Mutations in a minibinder against a Pseudomonas immunity 50 family protein

The target was an immunity 50 family protein from Pseudomonas, or possibly one domain of it.

Target sequence: MKFWNELDGSVFLSKVFSTPVPINAIELFGVSIDNDKNNMTIGFDIDEVPDVIPEKWSRTKFNTCRLGLEFGEVRELSMKNIPTSSKLKVEIKKTENSYLVDISTGVSVIRFTAKFVFLRGPTVYFNAERL

Starting binder sequence (65 residues): DSREYRVGDYRIYIPERRRGIYVFIISPERLYKFFFPKSSPLATLDAALEFALKFIEELRRLERR

The two are predicted to dock like this:
Amino acid sequence: MKFWNELDGSVFLSKVFSTPVPINAIELFGVSIDNDKNNMTIGFDIDEVPDVIPEKWSRTKFNTCRLGLEFGEVRELSMKNIPTSSKLKVEIKKTENSYLVDISTGVSVIRFTAKFVFLRGPTVYFNAERL
Amino acid sequence: DSREYRVGDYRIYIPERRRGIYVFIISPERLYKFFFPKSSPLATLDAALEFALKFIEELRRLERR
């Protein structure tokens, strides 16, 4: 998969960006695992910033775009060296029956399969560290 | 590994777990999640699927209004 816009849950994403948003590096800030439901959620920031401003954001100062992914029926989860402030490369490959997910740097790895994936957000906020 | 059921733009996954049955209904805009514990009459594949189909039917009625 090449664009966040290809995922279920991306309708609002497609409204606030004038062009398709490529799946590139993310700045991960959260990982949540529900082992009973067998779901996994990740929260992260992307480099791209919305350029089509809806009314609800018209009075909001922002320089950062935040997304999330919710994965269902997670299998074969491997996690190593989860960073607090590094960018990770994201690869999502759709197969006939599942998704192969690889989120990694040279030293950090989050790798698993999931039956389904759903995009959360975007939301926007101001990060003073980007100045 | 649950089977996928499809109704229009909706996809349904109904994984069975030790504590009960989950129902995930996915559309382009929303992800709906339900849990039926083992004590529930809905905690079977057939009953949970019937619930999911009725839920989707109601959503589609609301979308046409």

The site on the target lay largely on β-strands, where the aromatic F116 and F118 sat among the charged E70, K115 and R120. Loops contributed D8, G9, D36, K37 and E73. All structures and effects on binding were computed, and none was measured. Each candidate was made from, and compared with, the best design up to that point, termed the parent. Mutations always refer to the binder.

(1) The first candidate combined R19K and Y22F. Loop residue R19 had grazed target D36, while Y22, in the third strand, had hydrogen-bonded to D36 and rested against target K37. The pair was predicted to weaken binding and was dropped. K19 remained marginal, and F22 lay against D36 and K37 without the hydrogen bond. Loss of the hydroxyl was a plausible cause, although binder D1 also lost its salt bridge to target K115.

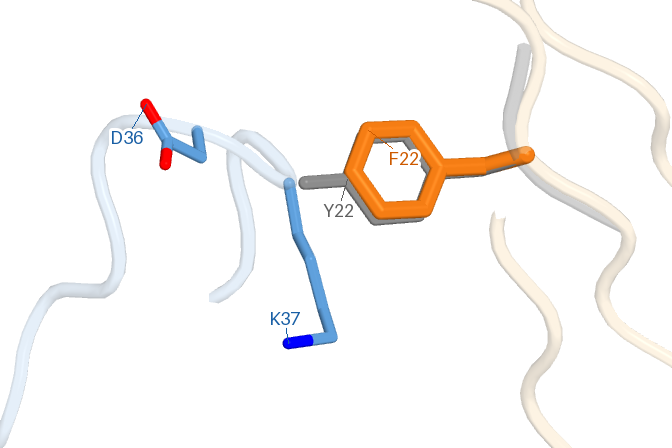
Y22F beside target D36 and K37, with the old side chain in gray, the new one in orange and target residues in blue. Dashes in these pictures mark polar contacts in a single prediction; the text counts only contacts that most of the models share.

(2) K33E reversed a charge in the fourth strand, where the lysine had formed a salt bridge with target E70 but lain near the like-charged K37 and R120. Predicted binding was stronger, and this candidate became the parent. E33 leaned against target K37 and formed a salt bridge with it. Complementing the basic neighbors apparently outweighed the new repulsion from E70.

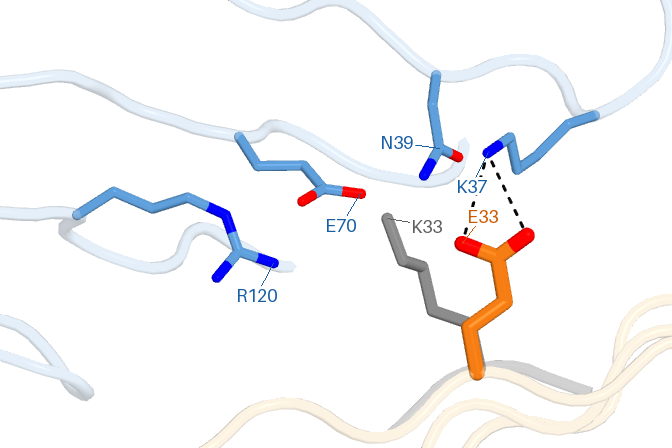
K33E with target K37, N39, E70 and R120.

(3) P15H replaced a second-strand proline that had rested on target E73. The mutation was predicted to be harmful and was not kept. H15 only brushed target K37 and E73, while binder S2 lost backbone hydrogen bonds to target E73 and K115, and binder R11 lost its salt bridge to target D8. In this setting the histidine seemed to offer too little in exchange.

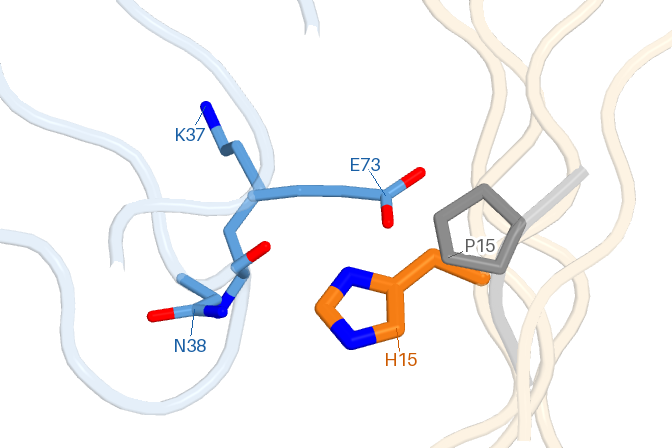
P15H with target K37, N38 and E73.

(4) Y5R, P15H, R17G and R30H were introduced together. Y5 had made no lasting contact, P15 had lain on target E73, R17 had hydrogen-bonded to the backbone of target K37, and R30 had skimmed target F118. The set was predicted to stabilize the complex, and all four were carried forward. H15 now hydrogen-bonded to the target D36 backbone and nestled against K37, N38 and E73. Binder R18 and R19 gained backbone hydrogen bonds to D36, while R5, G17 and H30 made little or no contact. Glycine may have let the histidine and the following loop settle against the target, which would explain the contrast with candidate 3, but no mutation could be credited alone.

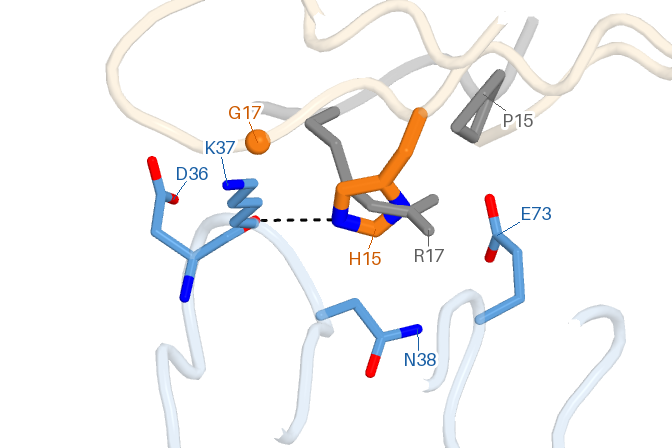
P15H and R17G with target D36, K37, N38 and E73.

(5) Y22K and I26A both altered the third strand. Y22 had hydrogen-bonded to target D36 and lain against K37, and I26 had covered target D8, F116 and F118. Predicted binding was far weaker, and the parent was retained. The binder could not be placed reliably on the target, so the new contacts were unknown. Losing an aromatic ring and most of a hydrophobic side chain at once may have removed too much contact surface.

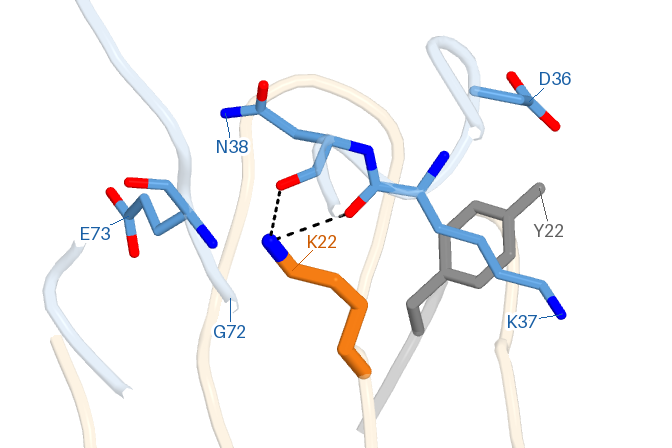
Y22K with target D36, K37, N38, G72 and E73.

(6) This candidate carried I14L, R19N, L31Q and E33D. I14 had been in slight contact with target E73, and R19 had formed salt bridges with target D34 and D36. L31 had lain against target E70 and F118, and E33 had paired with target K37 and R120. The combination was predicted to destabilize the complex greatly and was discarded. N19 lost the salt bridges, and the shorter D33 reached K37 but not R120. Q31 gained a hydrogen bond to E70 but put a polar group against F118, and L14 changed little. The lost charge pairs probably contributed.

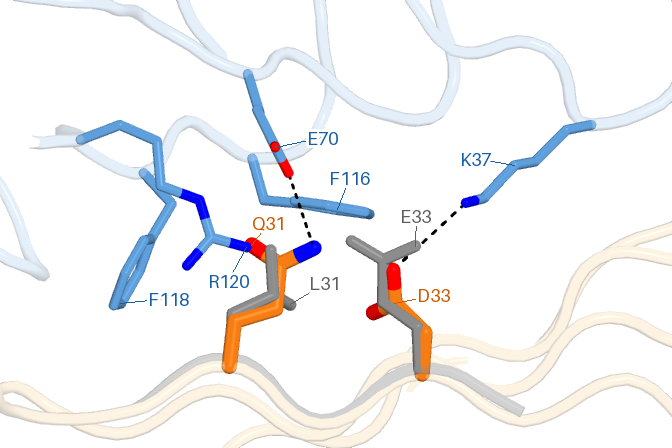
L31Q and E33D with target K37, E70, F116, F118 and R120.

(7) G17Y placed a large ring at the end of the second strand, where glycine had only grazed target D36. On its own it was predicted to be very harmful, and G17 stayed. Y17 lay against D36, but binder R18 and R19 lost their backbone hydrogen bonds to that residue, and binder H15 came away from target E73. The loop's close approach probably depended on the small size or backbone freedom of glycine.

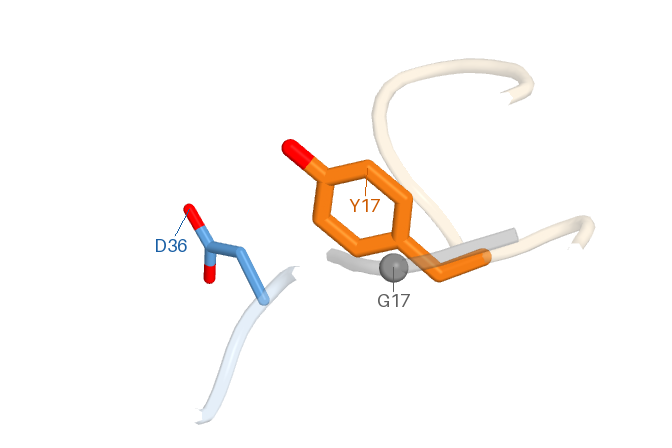
G17Y with target D36.

(8) Y13H, R18H, I26S and E33D were tested as a group. Y13 had rested on target K115 and F116, and R18 had made a backbone hydrogen bond to target D36. I26 had contacted target D8, F116 and F118, and E33 had paired with target K37 and R120. Weaker binding was predicted, so none was adopted. H18 preserved the backbone bond, but H13 lost K115, S26 left both phenylalanines, and D33 again fell short of R120. Any of these losses could have mattered.

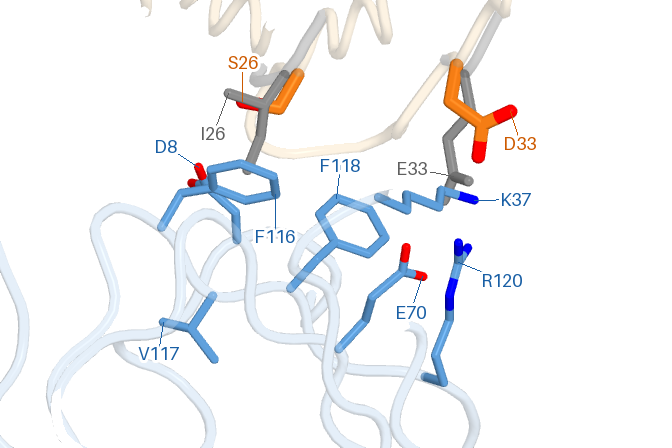
E33D and I26S with target D8, K37, E70, F116, V117, F118 and R120.

(9) Y13E exchanged the second-strand ring lying across target K115 and F116 for an acid. It was predicted to weaken binding sharply and was rejected. E13 still touched F116 but formed no salt bridge with K115. The salt bridges from binder R11 to target D8 and from binder E33 to target R120 also disappeared. A broad aromatic surface seemed to suit the phenylalanine and the lysine's aliphatic stem better than a carboxylate did.

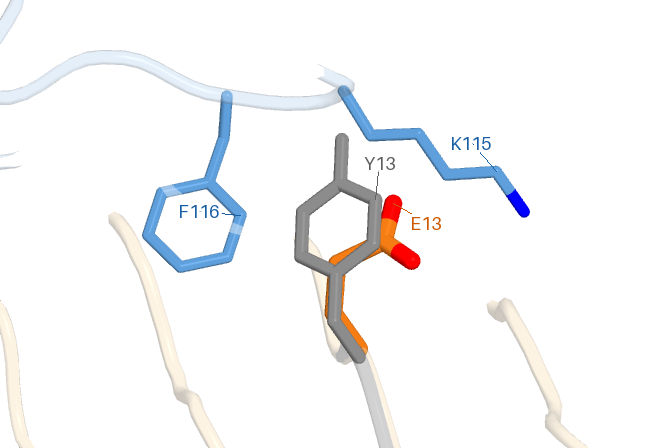
Y13E with target K115 and F116.

(10) Y22D was paired with P28N. Y22 had engaged target D36 and K37, and loop residue P28 had shared a backbone hydrogen bond with target G9. Predicted binding was much weaker, leaving the parent in place. N28 kept the bond to G9, whereas D22 touched only K37. Binder R18 and R19 lost their backbone bonds to D36, and binder E33 lost target R120. An acid beside D36 was probably unfavorable, though the proline's removal may also have contributed.

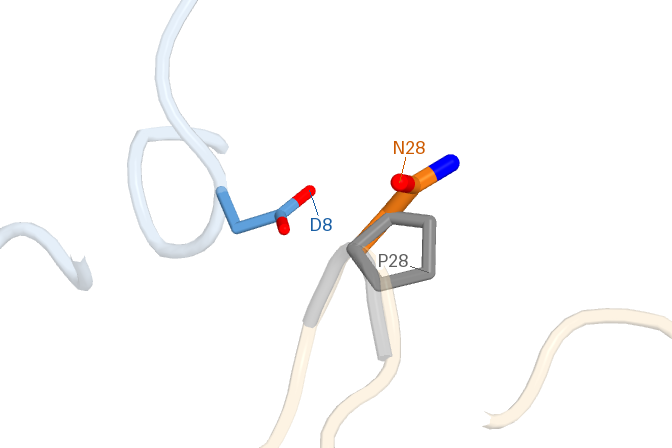
P28N with target D8.

(11) I26V and E58A came next. I26 had lain against target D8, F116 and F118, while E58, in the helix, had made no persistent contact. Together they were predicted to strengthen binding, and the candidate became the parent. V26 contacted only F116, and A58 stayed clear of the target, so the contacts did not explain the gain. Valine suits strands and alanine suits helices, but their contributions were not separated.

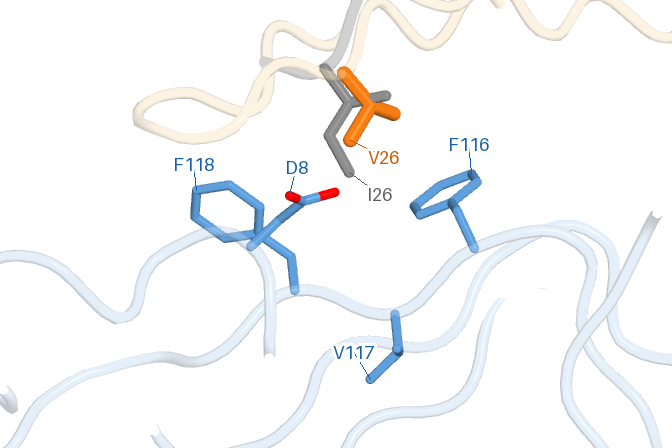
I26V with target D8, F116, V117 and F118.

(12) R5Y and H30Y introduced tyrosines in the first and fourth strands. R5 had held no contact, and H30 had just brushed target F118. The pair was predicted to destabilize the complex and was set aside. Neither tyrosine added a contact, and binder E4 lost a salt bridge with target K115. Any effect was probably indirect.

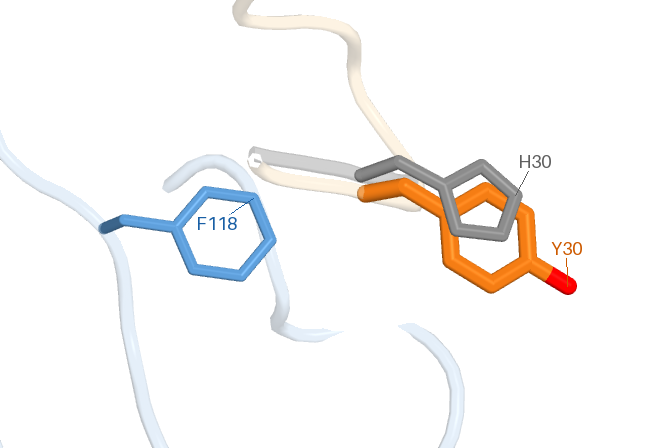
H30Y with target F118.

(13) F24L, V26L, P28E and E33T were combined. F24 had spanned target K37 and F116, V26 had touched F116, P28 had bonded to the target G9 backbone, and E33 had paired with target K37 and R120. The set was predicted to be very harmful and went no further. L24 and E28 kept the earlier contacts, and L26 added target F118. However, T33 formed no salt bridge, and binder Y13 slipped off target K115. Losing the charge at position 33 was a likely contributor.

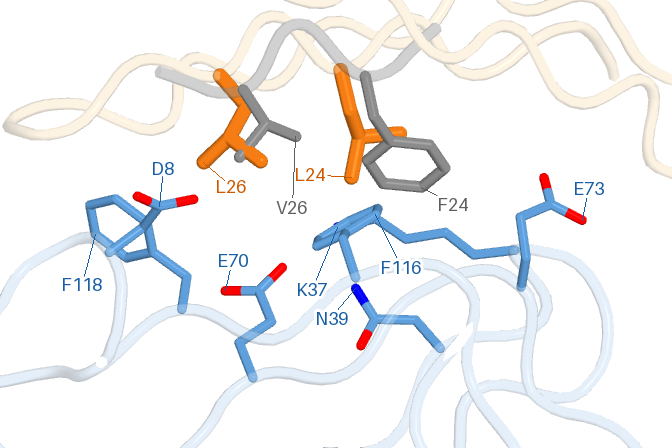
F24L and V26L with target D8, K37, N39, E70, E73, F116 and F118.

(14) F24M and P28N changed the third-strand ring between target K37 and F116 and the proline bonded to target G9. Predicted binding was weaker, and both were dropped. M24 and N28 kept the same partners, while binder H15 traded a hydrogen bond with target E73 for one with N38. The contacts gave no clear explanation, although both new residues were more flexible than those they replaced.

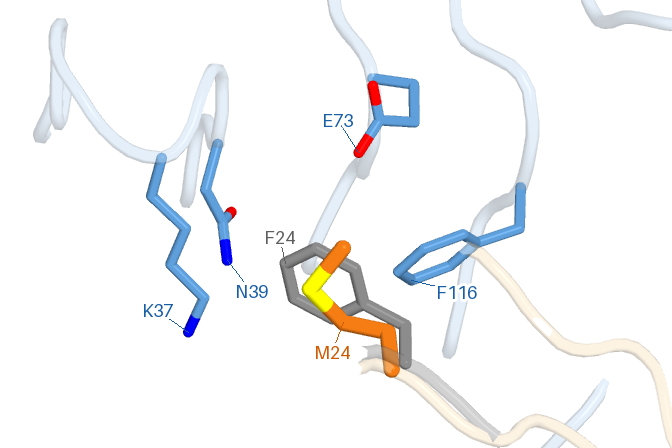
F24M with target K37, N39, E73 and F116.

(15) H15N altered a residue that, in this parent, hydrogen-bonded to target E73 and the D36 and K37 backbone and lay against N38. The mutation was predicted to weaken binding, and histidine was retained. N15 merely rested on E73, and binder R19 lost its salt bridge to target D34. With G17 present, the imidazole apparently bridged these target residues in a way the smaller amide could not.

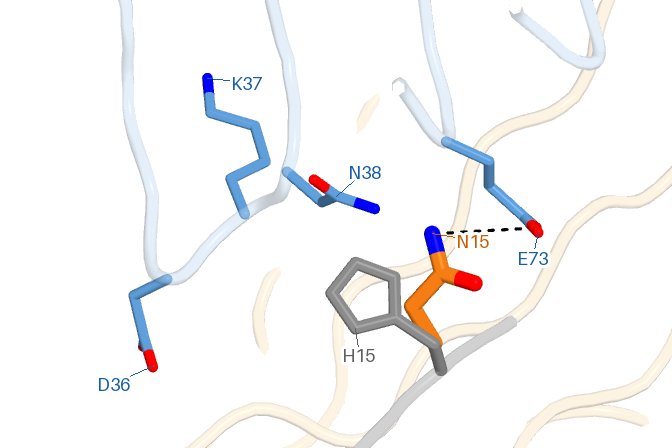
H15N with target D36, K37, N38 and E73.

(16) K38P replaced a binder loop lysine that had no regular contact with the target. It was predicted to be harmless but brought no clear gain, so the parent stood. P38 was likewise out of contact, consistent with a tolerant position away from the interface.

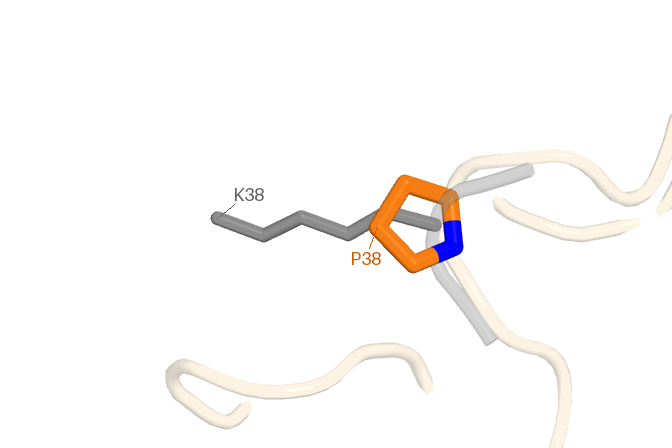
K38P, with no target residue near enough to be drawn.

(17) Y22W and F24Y enlarged the third-strand aromatics, of which Y22 had engaged target D36 and K37, and F24 target K37 and F116. The pair was predicted to destabilize the complex severely and was not adopted. W22 and Y24 gained hydrogen bonds to the backbone of D36 and K37, respectively. However, binder R19 lost its salt bridges to target D34 and D36 and its backbone bond to D36. The larger side chains may have displaced that loop, at a cost the new bonds did not repay.

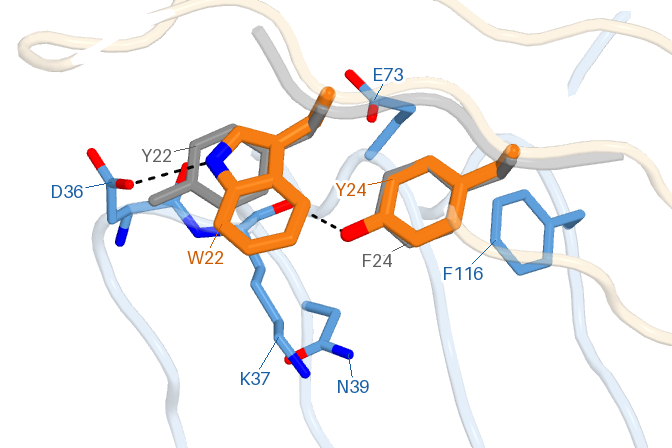
F24Y and Y22W with target D36, K37, N39, E73 and F116.

(18) H15P, G17R and V26I restored starting residues, alongside F24Y. H15 had bridged target D36, K37, N38 and E73, with G17 just touching D36. F24 had lain on target K37 and F116, and V26 on F116. Predicted binding was far weaker, and the parent was kept. R17 bonded to the K37 backbone, Y24 bonded to target N39, and I26 regained target D8 and F118. P15, however, contacted only E73, and binder R18 and R19 lost their backbone bonds to D36. As in candidate 7, replacing the glycine may have unseated the loop.

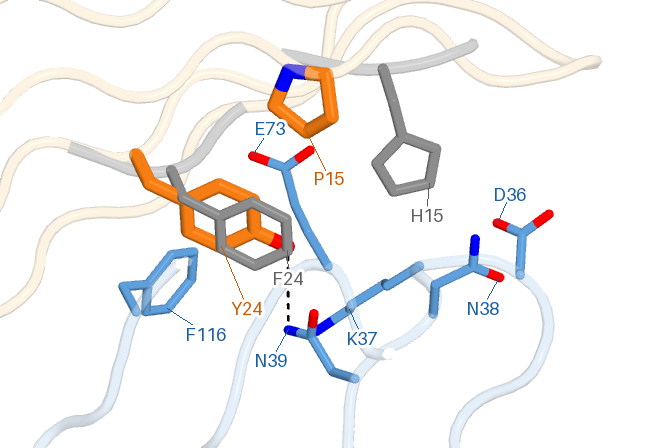
F24Y and H15P with target D36, K37, N38, N39, E73 and F116.

The best design overall was candidate 11, which carried Y5R, P15H, R17G, I26V, R30H, K33E and E58A. Its predicted binding was far stronger than that of the starting design, and its interface was modelled with confidence.

Final binder sequence: DSRERRVGDYRIYIHEGRRGIYVFIVSPEHLYEFFFPKSSPLATLDAALEFALKFIEALRRLERR

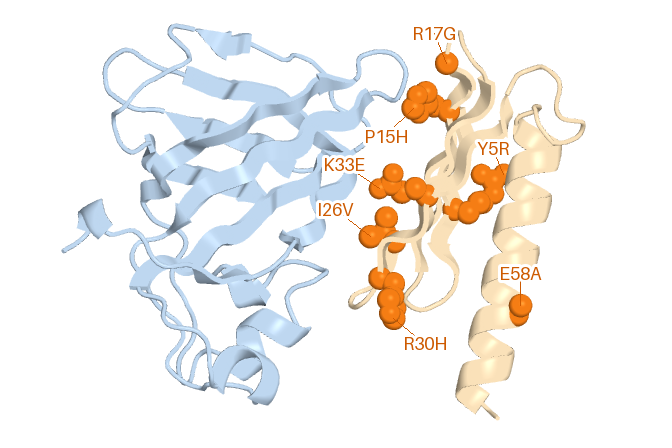
The final complex, with the target in pale blue, the binder in pale orange and side chains that differ from the start as orange spheres.

Overall, the predictions favored a binder that covered the target's phenylalanines with aromatic or hydrophobic side chains and held the target's D36–K37 loop through polar contacts. Binder Y13, F24, V26 and L31 formed the cover, with the tyrosine best supported by a single mutation. The target loop was held by binder H15, the backbone of R18, the basic R19 and the hydroxyl-bearing Y22, with glycine preferred at position 17. At position 33, glutamate was favored, being acidic and long enough to reach target K37 and R120. At the edges, binder E4 and R11 paired with target K115 and D8, and the P28 backbone bonded to target G9.

The predictions disfavored an acid at binder position 13, a bulky residue at 17, asparagine at 15 and lysine at 33. Less certainly, because these mutations came in groups, they also disfavored charged residues at 22, enlarged rings at 22 and 24, very small side chains at 26, and loss of the charge at 19 or 33. Added contacts were not favored when they came at the expense of the hold on target D36.